# Substitutions in an antibody Fv against a HypC-family chaperone

The surface covered by this antibody Fv was a largely hydrophobic patch of loops and strands, bordered by polar and acidic side chains. It belonged to a bacterial hydrogenase formation chaperone of the HypC/HybG/HupF family. All structures and effects on binding described here were computed, and none was tested experimentally.

Target sequence: MCMAIPSQIRSIDGVNATVECFGVSRVVNLMLLPEPAAVGDYVIVQAGGFAMEKLEPADALEALDYFARVLVEP

Starting design: VH: QVQLVQSGSELKKPGASVRISCKASGYTFTDYIMNWVRQAPGQGLEWMGWILVDTGKPTYAQAFTGRFVFSLDTSVNTAYLQINSLEAGDTAVYYCARFDDEGTPAFAYWGQGTLVTVSS VL: QSALTQPPSASGSPGQSVTISCTGTSSDVGGLDYVSWYQQHPGSAPKLIIYEVSKRPSGVPDRFSGSKSGNTASLTVSGLQAEDEADYYCSSVRYGGKFVFGGGTKLTVL

A model of the two together, with the target as the first chain:
């Protein structure tokens, strides 16, 4: 589940974006995002496939580093 | 059954603060954002903004970027609206509202509303 | 001023049909398919009756229907009944998550 885990925008087509989270791609809708989005941005995606928040890159990478460690067996 | 149960009506003086609660049940609280909607007496509906329940990050409509504060207590599945420095113009019914089960941006579930009256 | 324009009132006789308009812009009603309609009886919270322009939530009678053309959405209430007397609000969303409501229409059943 990537709901609280940042997804990175790989491409944008109108209001839709292809995002990637730990190698898994999906299409999300950007229309509810309060800020403009660009390829390379990190977003939090809520139920229904709408991106709701854009994260600063440093915050996103810190979160991804954390989840990568938590998801790997100790 | 999704339910949003709000705190009771409030009578306040100008300059005071108030905090309205919205307790959610019947679903996983952190899976959906929570919206706030205002309705002044005899007037229409006005979207105030939302809070991301999973991160606690609020987004406010432009008219509500000052004295209005959205917050959460996820341990009791409750969203809060605080209004600081109350003015007479803040007299209204305040609703919490959630999107439908599919996450479509339409307000499918509503609290019963909380009347806040600001009077000297 | 509301962001979406609705007539302030509408009326019809029992059994008739009434259509309530909701006019926005190409940035909301015209350009996106997230138009919703809400019914509100006095003293009650709004109730969603139409979403995504024309879809009905479970439990909403099929005599409520929605459509749009250009920048104008329409709610049609057919087979009018006394309990349909209420305020009706349209809503849409603009890019960036900005929800907008119409000013409301008071529907009277004569």
């Amino acid at each position: 589940m990537c709901m609280a885990i940042p997804s990175q925008i790989r491409s944008i087509d109108g209001v839709n974006a292809t995002v990637e989270c730990f190698g898994v791609s999906r299409v999300v809708n950007l229309m509810l995002l309060p800020e403009p989005a660009a390829v390379g941005d990190y977003v939090i995606v809520q139920a229904g496939g709408f991106a709701m928040e854009k994260l600063e890159p440093a915050d996103a990478l810190e979160a991804l580093d954390y989840f990568a460690r938590v998801l790997v067996e100790p | 059954q999704v339910q949003l149960v709000q705190s009771g009506s409030e009578l306040k003086k100008p300059g005071a603060s108030v905090r309205i609660s919205c307790k959610a049940s019947g679903y996983t609280f952190t899976d959906y954002i929570m919206n706030w909607v205002r309705q002044a007496p005899g007037q229409g509906l006005e979207w105030m903004g939302w809070i991301l329940v999973d991160t606690g990050k609020p987004t406010y409509a432009q008219a509500f970027t000052g004295r209005f504060v959205f917050s959460l207590d996820t341990s009791v599945n409750t969203a809060y609206l605080q209004i600081n420095s109350l003015e007479a113009g803040d007299t209204a019914v305040y609703y919490c509202a959630r999107f439908d089960d599919e996450g479509t941006p339409a307000f499918a579930y509503w609290g019963q509303g909380t009347l806040v009256t600001v009077s000297s | 001023q509301s962001a979406l324009t609705q007539p302030p009132s509408a009326s019809g006789s029992p059994g008739q049909s009434v259509t309530i308009s909701c006019t926005g812009t190409s940035s909301d009603v015209g350009g996106l398919d997230y138009v919703s309609w809400y019914q509100q009886h006095p003293g009650s919270a709004p109730k969603l009756i139409i979403y995504e322009v024309s879809k009905r939530p479970s439990g909403v009678p099929d005599r409520f229907s929605g459509s749009k053309s250009g920048n104008t959405a329409s709610l049609t209430v057919s087979g009018l009944q006394a309990e349909d007397e209420a305020d009706y609000y349209c809503s849409s969303v603009r890019y960036g998550g900005k929800f907008v409501f119409g000013g409301g229409t008071k529907l009277t059943v004569l």

Numbering runs sequentially along each chain. At the start, the light chain met the target's M31, V15 and F50, while the heavy chain reached its M3, L32, Q46, F50, M52 and E53. Each trial made one substitution in the running best, initially the starting design.

## Trial 1: heavy-chain T55->R

The modelled interface improved with T55->R, which entered the running best. In CDR-H2, threonine had hydrogen-bonded to the target's E53. Arginine packed against that glutamate and formed a salt bridge, suggesting that a long, positive side chain suited this acidic spot.

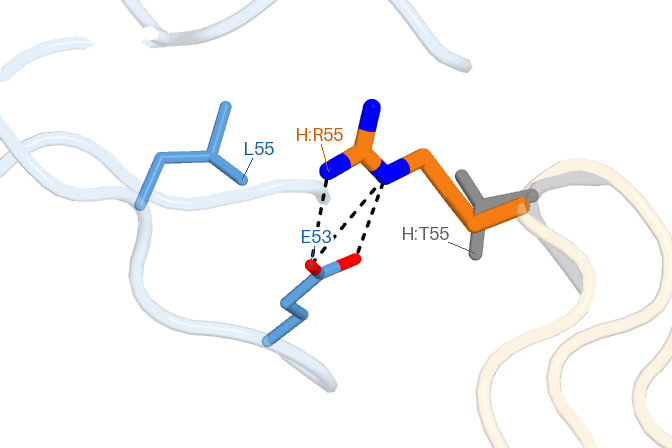
Heavy-chain T55->R beside target E53 and L55, with the old side chain gray, the new one orange and target residues blue. Here and below, any dashes link polar atoms that lie close in one sampled model; the text counts only contacts that most of the models share.

## Trial 2: light-chain Y95->D

Y95->D left the modelled interface essentially unchanged and was not kept. The CDR-L3 tyrosine had rested on the target's V15 and M31, whereas aspartate only grazed M31. Light-chain L32 gained contact with M31, perhaps offsetting the loss.

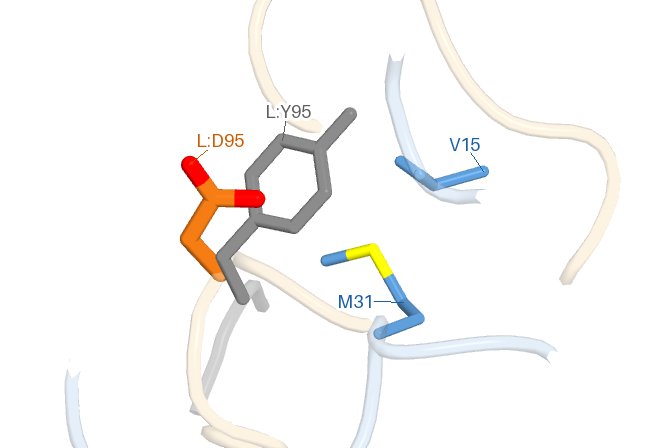
Light-chain Y95->D with target V15 and M31.

## Trial 3: heavy-chain E102->W

E102->W made no appreciable difference, so glutamate stayed. This CDR-H3 residue had brushed the target's A47 and G48. With tryptophan, a backbone hydrogen bond to G48 appeared, but the large ring found no packing partner.

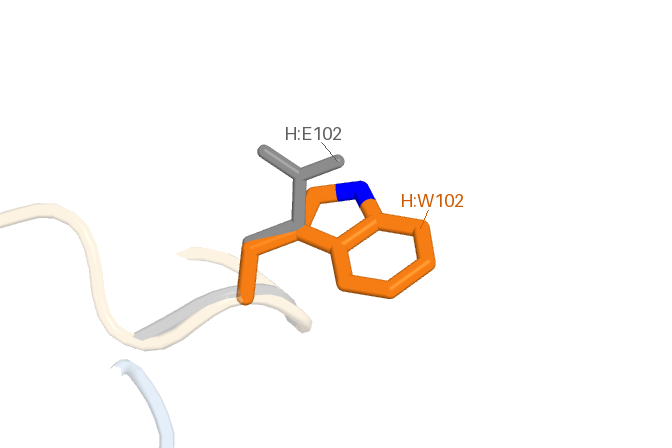
Heavy-chain E102->W, with no target residue near enough to be drawn.

## Trial 4: heavy-chain F99->I

With F99->I the modelled interface deteriorated, and the substitution was dropped. The CDR-H3 phenylalanine had packed against the target's L32. Isoleucine lost that contact and only skimmed target Q46. Although hydrophobic, it apparently lacked the ring's reach or shape.

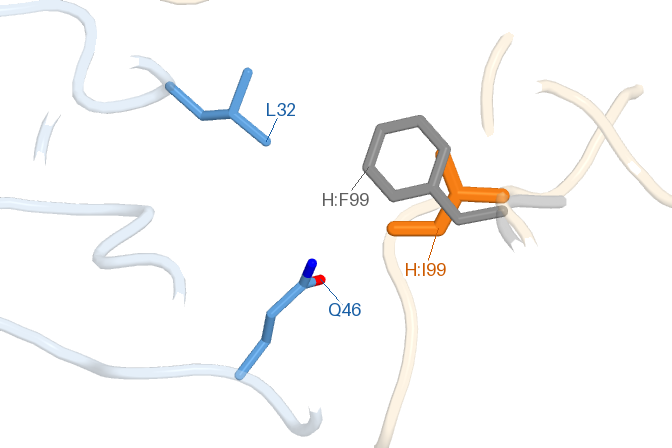
Heavy-chain F99->I with target L32 and Q46.

## Trial 5: light-chain G97->R

G97->R caused a sharp deterioration and was discarded. The CDR-L3 glycine had formed a backbone hydrogen bond with the target's M31, and the arginine variant could not be placed with confidence. Such a close approach between backbones may have left no room for a long side chain.

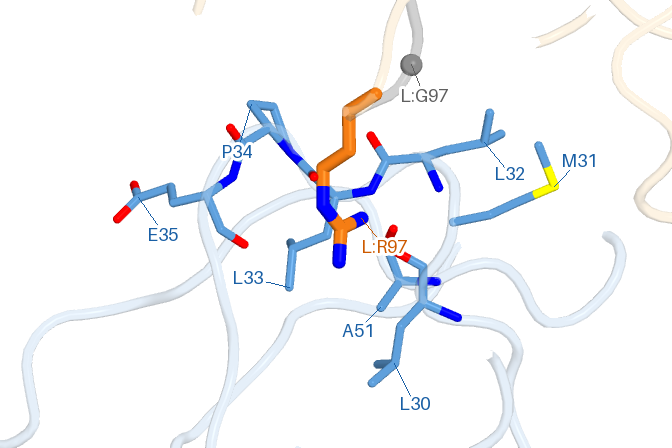
Light-chain G97->R, overlaid on the earlier design's pose, with the target's L30 to E35 and A51.

## Trial 6: light-chain Y95->F

The modelled interface held steady with Y95->F, and the running best kept tyrosine. Phenylalanine retained the packing on target M31 but not on V15. Neither the hydroxyl nor the V15 contact seemed to matter much.

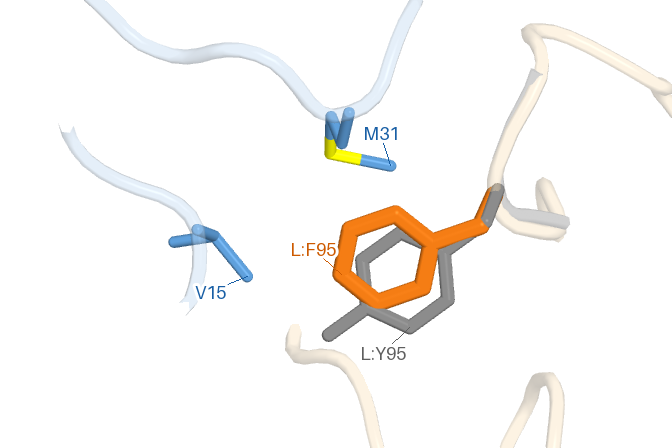
Light-chain Y95->F next to target V15 and M31.

## Trial 7: heavy-chain P105->W

P105->W was rejected after the modelled interface deteriorated severely. Proline in CDR-H3 had nestled against the target's L32 and F50, while tryptophan yielded no reliable binding arrangement. Its bulk may have crowded the site, or the loop may have needed proline's rigidity.

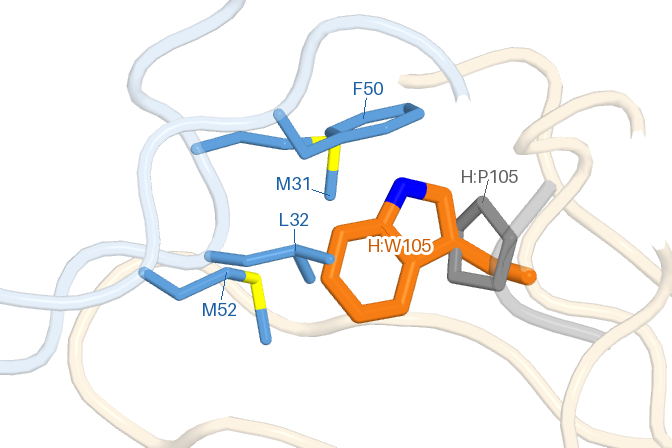
Heavy-chain P105->W, superimposed on the earlier design's pose, with target M31, L32, F50 and M52.

## Trial 8: light-chain G96->K

The modelled interface deteriorated with G96->K, so glycine remained. Lysine preserved this CDR-L3 position's backbone hydrogen bond to target M31 and added packing on P34. However, heavy-chain K57 switched its salt bridge from target E53 to E35. That shift, or a charge beside the nonpolar proline, may have outweighed the added contact.

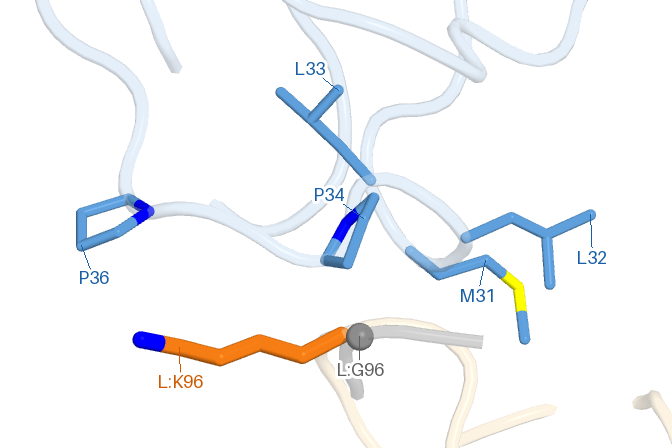
Light-chain G96->K with target M31, L32, L33, P34 and P36.

## Trial 9: light-chain V93->Q

A steep deterioration followed V93->Q, which was not carried forward. The CDR-L3 valine had packed against the target's M31, and with glutamine the complex had no dependable model. A longer, polar side chain probably fitted poorly against the methionine.

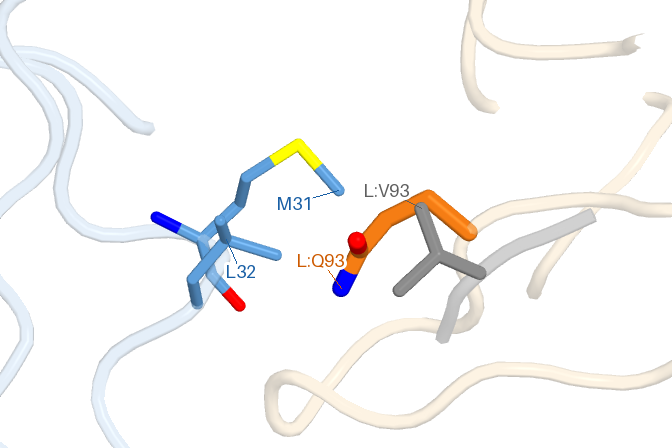
Light-chain V93->Q, placed on the earlier design's pose, with target M31 and L32.

## Trial 10: heavy-chain F99->A

F99->A made the modelled interface deteriorate greatly and was set aside. Alanine removed the ring that had lain against target L32, and no trustworthy pose emerged. Together with the milder loss from isoleucine, this suggested that the position needed substantial hydrophobic bulk.

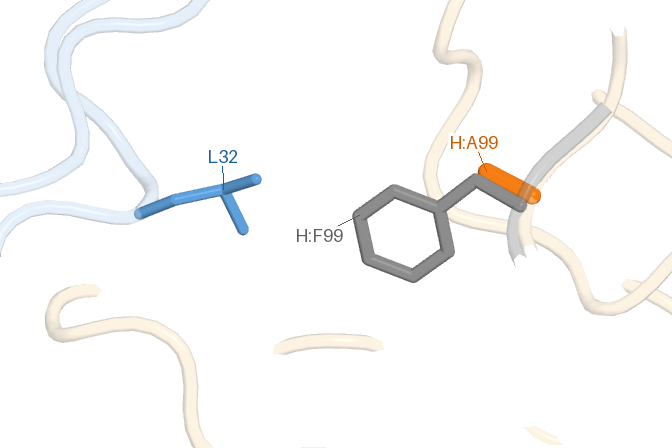
Heavy-chain F99->A with target L32.

## Trial 11: light-chain Y95->W

Y95->W brought no real change and was not adopted. Tryptophan kept the contacts with target V15 and M31 and added L30, while light-chain L32 also met M31. Meanwhile, heavy-chain L52 and K57 lost packing on target E53, and heavy-chain P105 on target L32. Gains and losses may have cancelled.

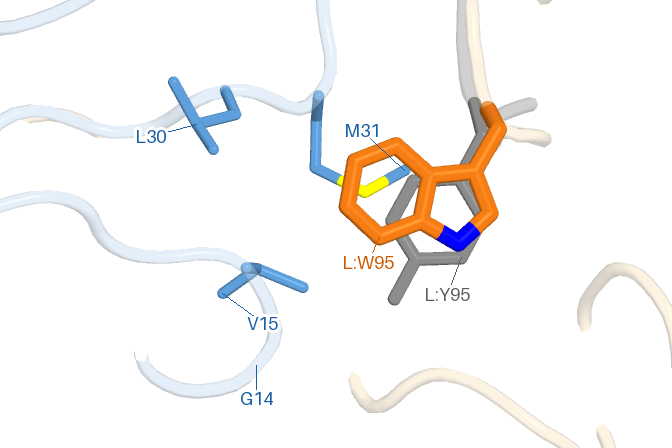
Light-chain Y95->W with target G14, V15, L30 and M31.

## Trial 12: light-chain Y34->R

The modelled interface deteriorated markedly with Y34->R, and tyrosine was retained. In the running best, this CDR-L1 residue had hydrogen-bonded to the target's N29 and packed on M31 and F50. Arginine kept only the M31 contact, and its charge was probably ill suited to these nonpolar neighbours.

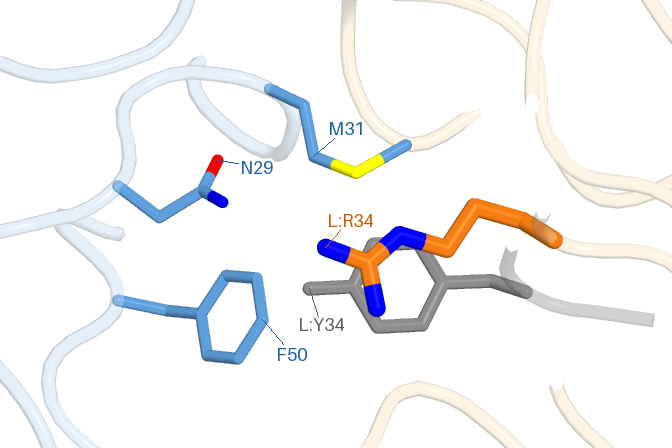
Light-chain Y34->R with target N29, M31 and F50.

## Trial 13: light-chain V93->F

V93->F also produced a large deterioration and was dropped. Valine's packing on target M31 gave way to a complex too uncertain to interpret. Since polar glutamine and nonpolar phenylalanine had fared alike, limited space was the likelier explanation.

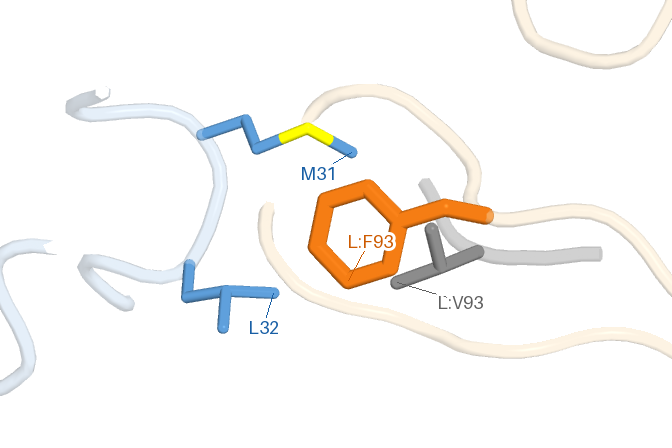
Light-chain V93->F with target M31 and L32.

## Trial 14: light-chain G96->F

G96->F improved the modelled interface and joined heavy-chain T55->R in the running best. The backbone hydrogen bond to target M31 survived, and the ring spread across P34, E35 and P36. Light-chain L32 also gained contact with target M31. Aromatic rings often stack well on prolines, which may explain why phenylalanine helped where lysine had not.

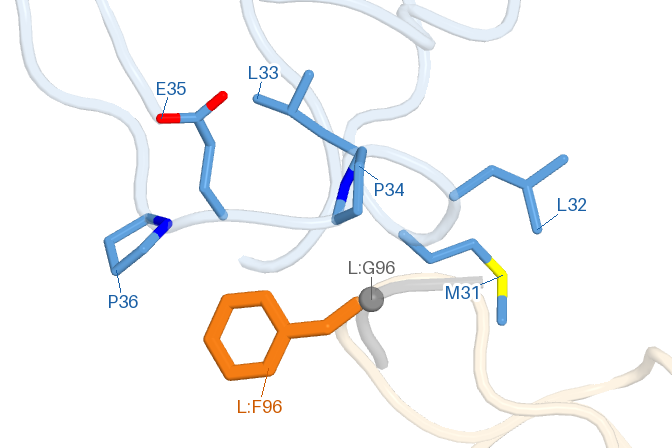
Light-chain G96->F along the target loop from M31 to P36.

## Trial 15: light-chain G97->L

With G97->L the modelled interface deteriorated heavily, so glycine stayed. Leucine kept the backbone bond to target M31 and added packing on target L32 and P34. Yet light-chain F96 lost its contact with P34, and heavy-chain E102 lost a backbone hydrogen bond it had by then made to target G48. As with arginine, a side chain here seemed to disturb a close fit.

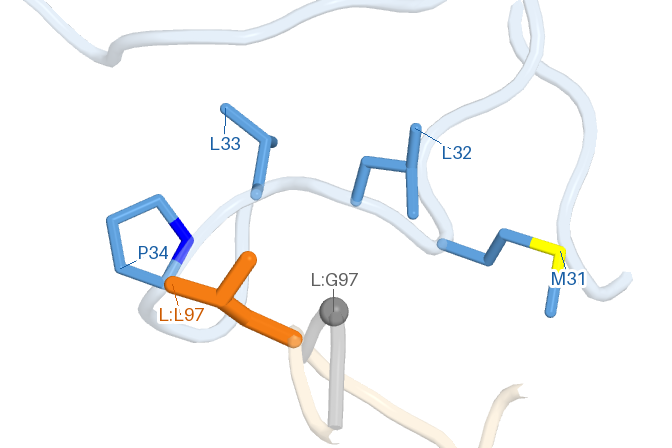
Light-chain G97->L with target M31, L32, L33 and P34.

## Trial 16: heavy-chain D54->L

The modelled interface improved with D54->L, which was added to the running best. The CDR-H2 aspartate had hydrogen-bonded to the target's Q46. Leucine only lightly touched target M3, A4, I44 and Q46, while heavy-chain L52 gained packing on Q46. These slight contacts did not fully explain the gain, but removing a charge from mostly nonpolar surroundings may have helped.

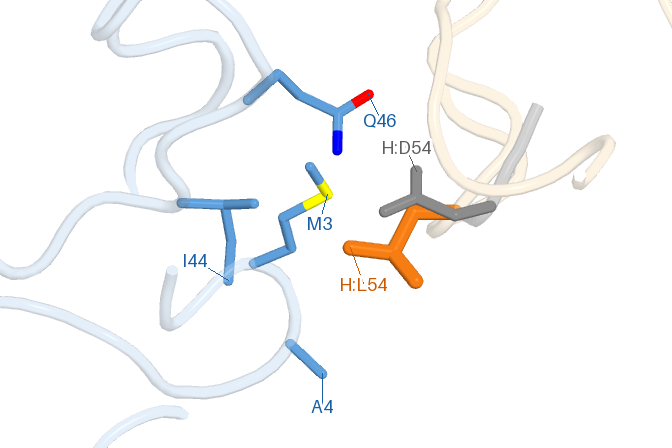
Heavy-chain D54->L with target M3, A4, I44 and Q46.

## Trial 17: heavy-chain L52->A

L52->A led to a deterioration and was not kept. The CDR-H2 leucine had packed on the target's Q46, M52 and E53, whereas alanine scarcely reached E53. Heavy-chain K57 also lost its salt bridge to E53. New packing by heavy-chain L54 on target A4 and heavy-chain R55 on target L55 apparently could not compensate.

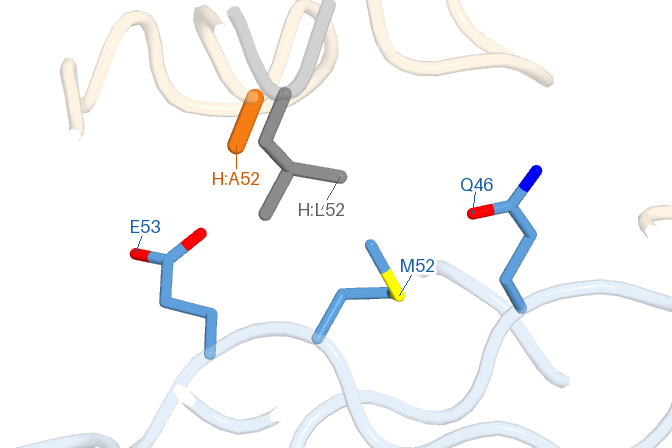
Heavy-chain L52->A with target Q46, M52 and E53.

## Trial 18: heavy-chain P105->G

The modelled interface deteriorated sharply with P105->G, and proline remained. Glycine lost the packing on target L32 and only brushed F50. Heavy-chain Y32 gained contact with target A47, but light-chain Y34 lost F50, and heavy-chain E102 lost its backbone bond to G48. With tryptophan also disfavored, proline's compact, rigid ring appeared to both fill the site and brace the loop.

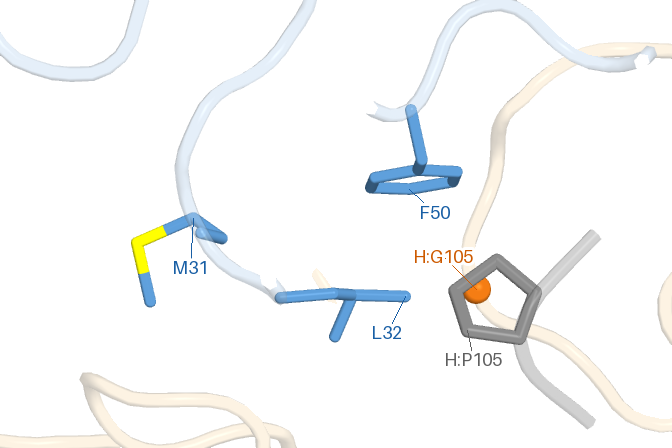
Heavy-chain P105->G with target M31, L32 and F50.

## The resulting design

The best design overall combined heavy-chain D54->L + T55->R with light-chain G96->F. Its interface was modelled with confidence and was greatly improved over the start.

Final design: VH: QVQLVQSGSELKKPGASVRISCKASGYTFTDYIMNWVRQAPGQGLEWMGWILVLRGKPTYAQAFTGRFVFSLDTSVNTAYLQINSLEAGDTAVYYCARFDDEGTPAFAYWGQGTLVTVSS VL: QSALTQPPSASGSPGQSVTISCTGTSSDVGGLDYVSWYQQHPGSAPKLIIYEVSKRPSGVPDRFSGSKSGNTASLTVSGLQAEDEADYYCSSVRYFGKFVFGGGTKLTVL

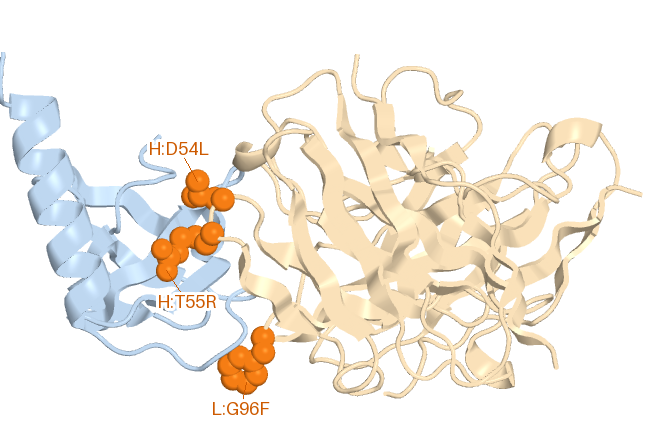
The whole final complex, with the target pale blue, the binder pale orange and side chains that differ from the start as orange spheres.

## What this target wants from a binder

The predictions favored a snug hydrophobic fit around the target's M31, L32, F50 and M52. That meant aromatic rings at heavy-chain F99 and light-chain Y34, compact residues at heavy-chain P105 and light-chain V93, and leucine at heavy-chain 52. Light-chain G97 was best left without a side chain, its backbone bonding to target M31 alongside that of light-chain 96.

Around this core, the models favored an aromatic ring at light-chain 96 over the target's P34 and P36, a nonpolar residue at heavy-chain 54, and arginine at heavy-chain 55, joining heavy-chain K57 against target E53. Light-chain 95 and heavy-chain 102 tolerated the substitutions tried but gained nothing.

The changes to avoid, by these predictions, were enlarging light-chain V93 or G97, replacing heavy-chain P105, shrinking heavy-chain F99 or L52, and putting a positive charge at light-chain 34 or 96. Added contacts alone did not ensure a better modelled interface, particularly when they came at the expense of existing ones.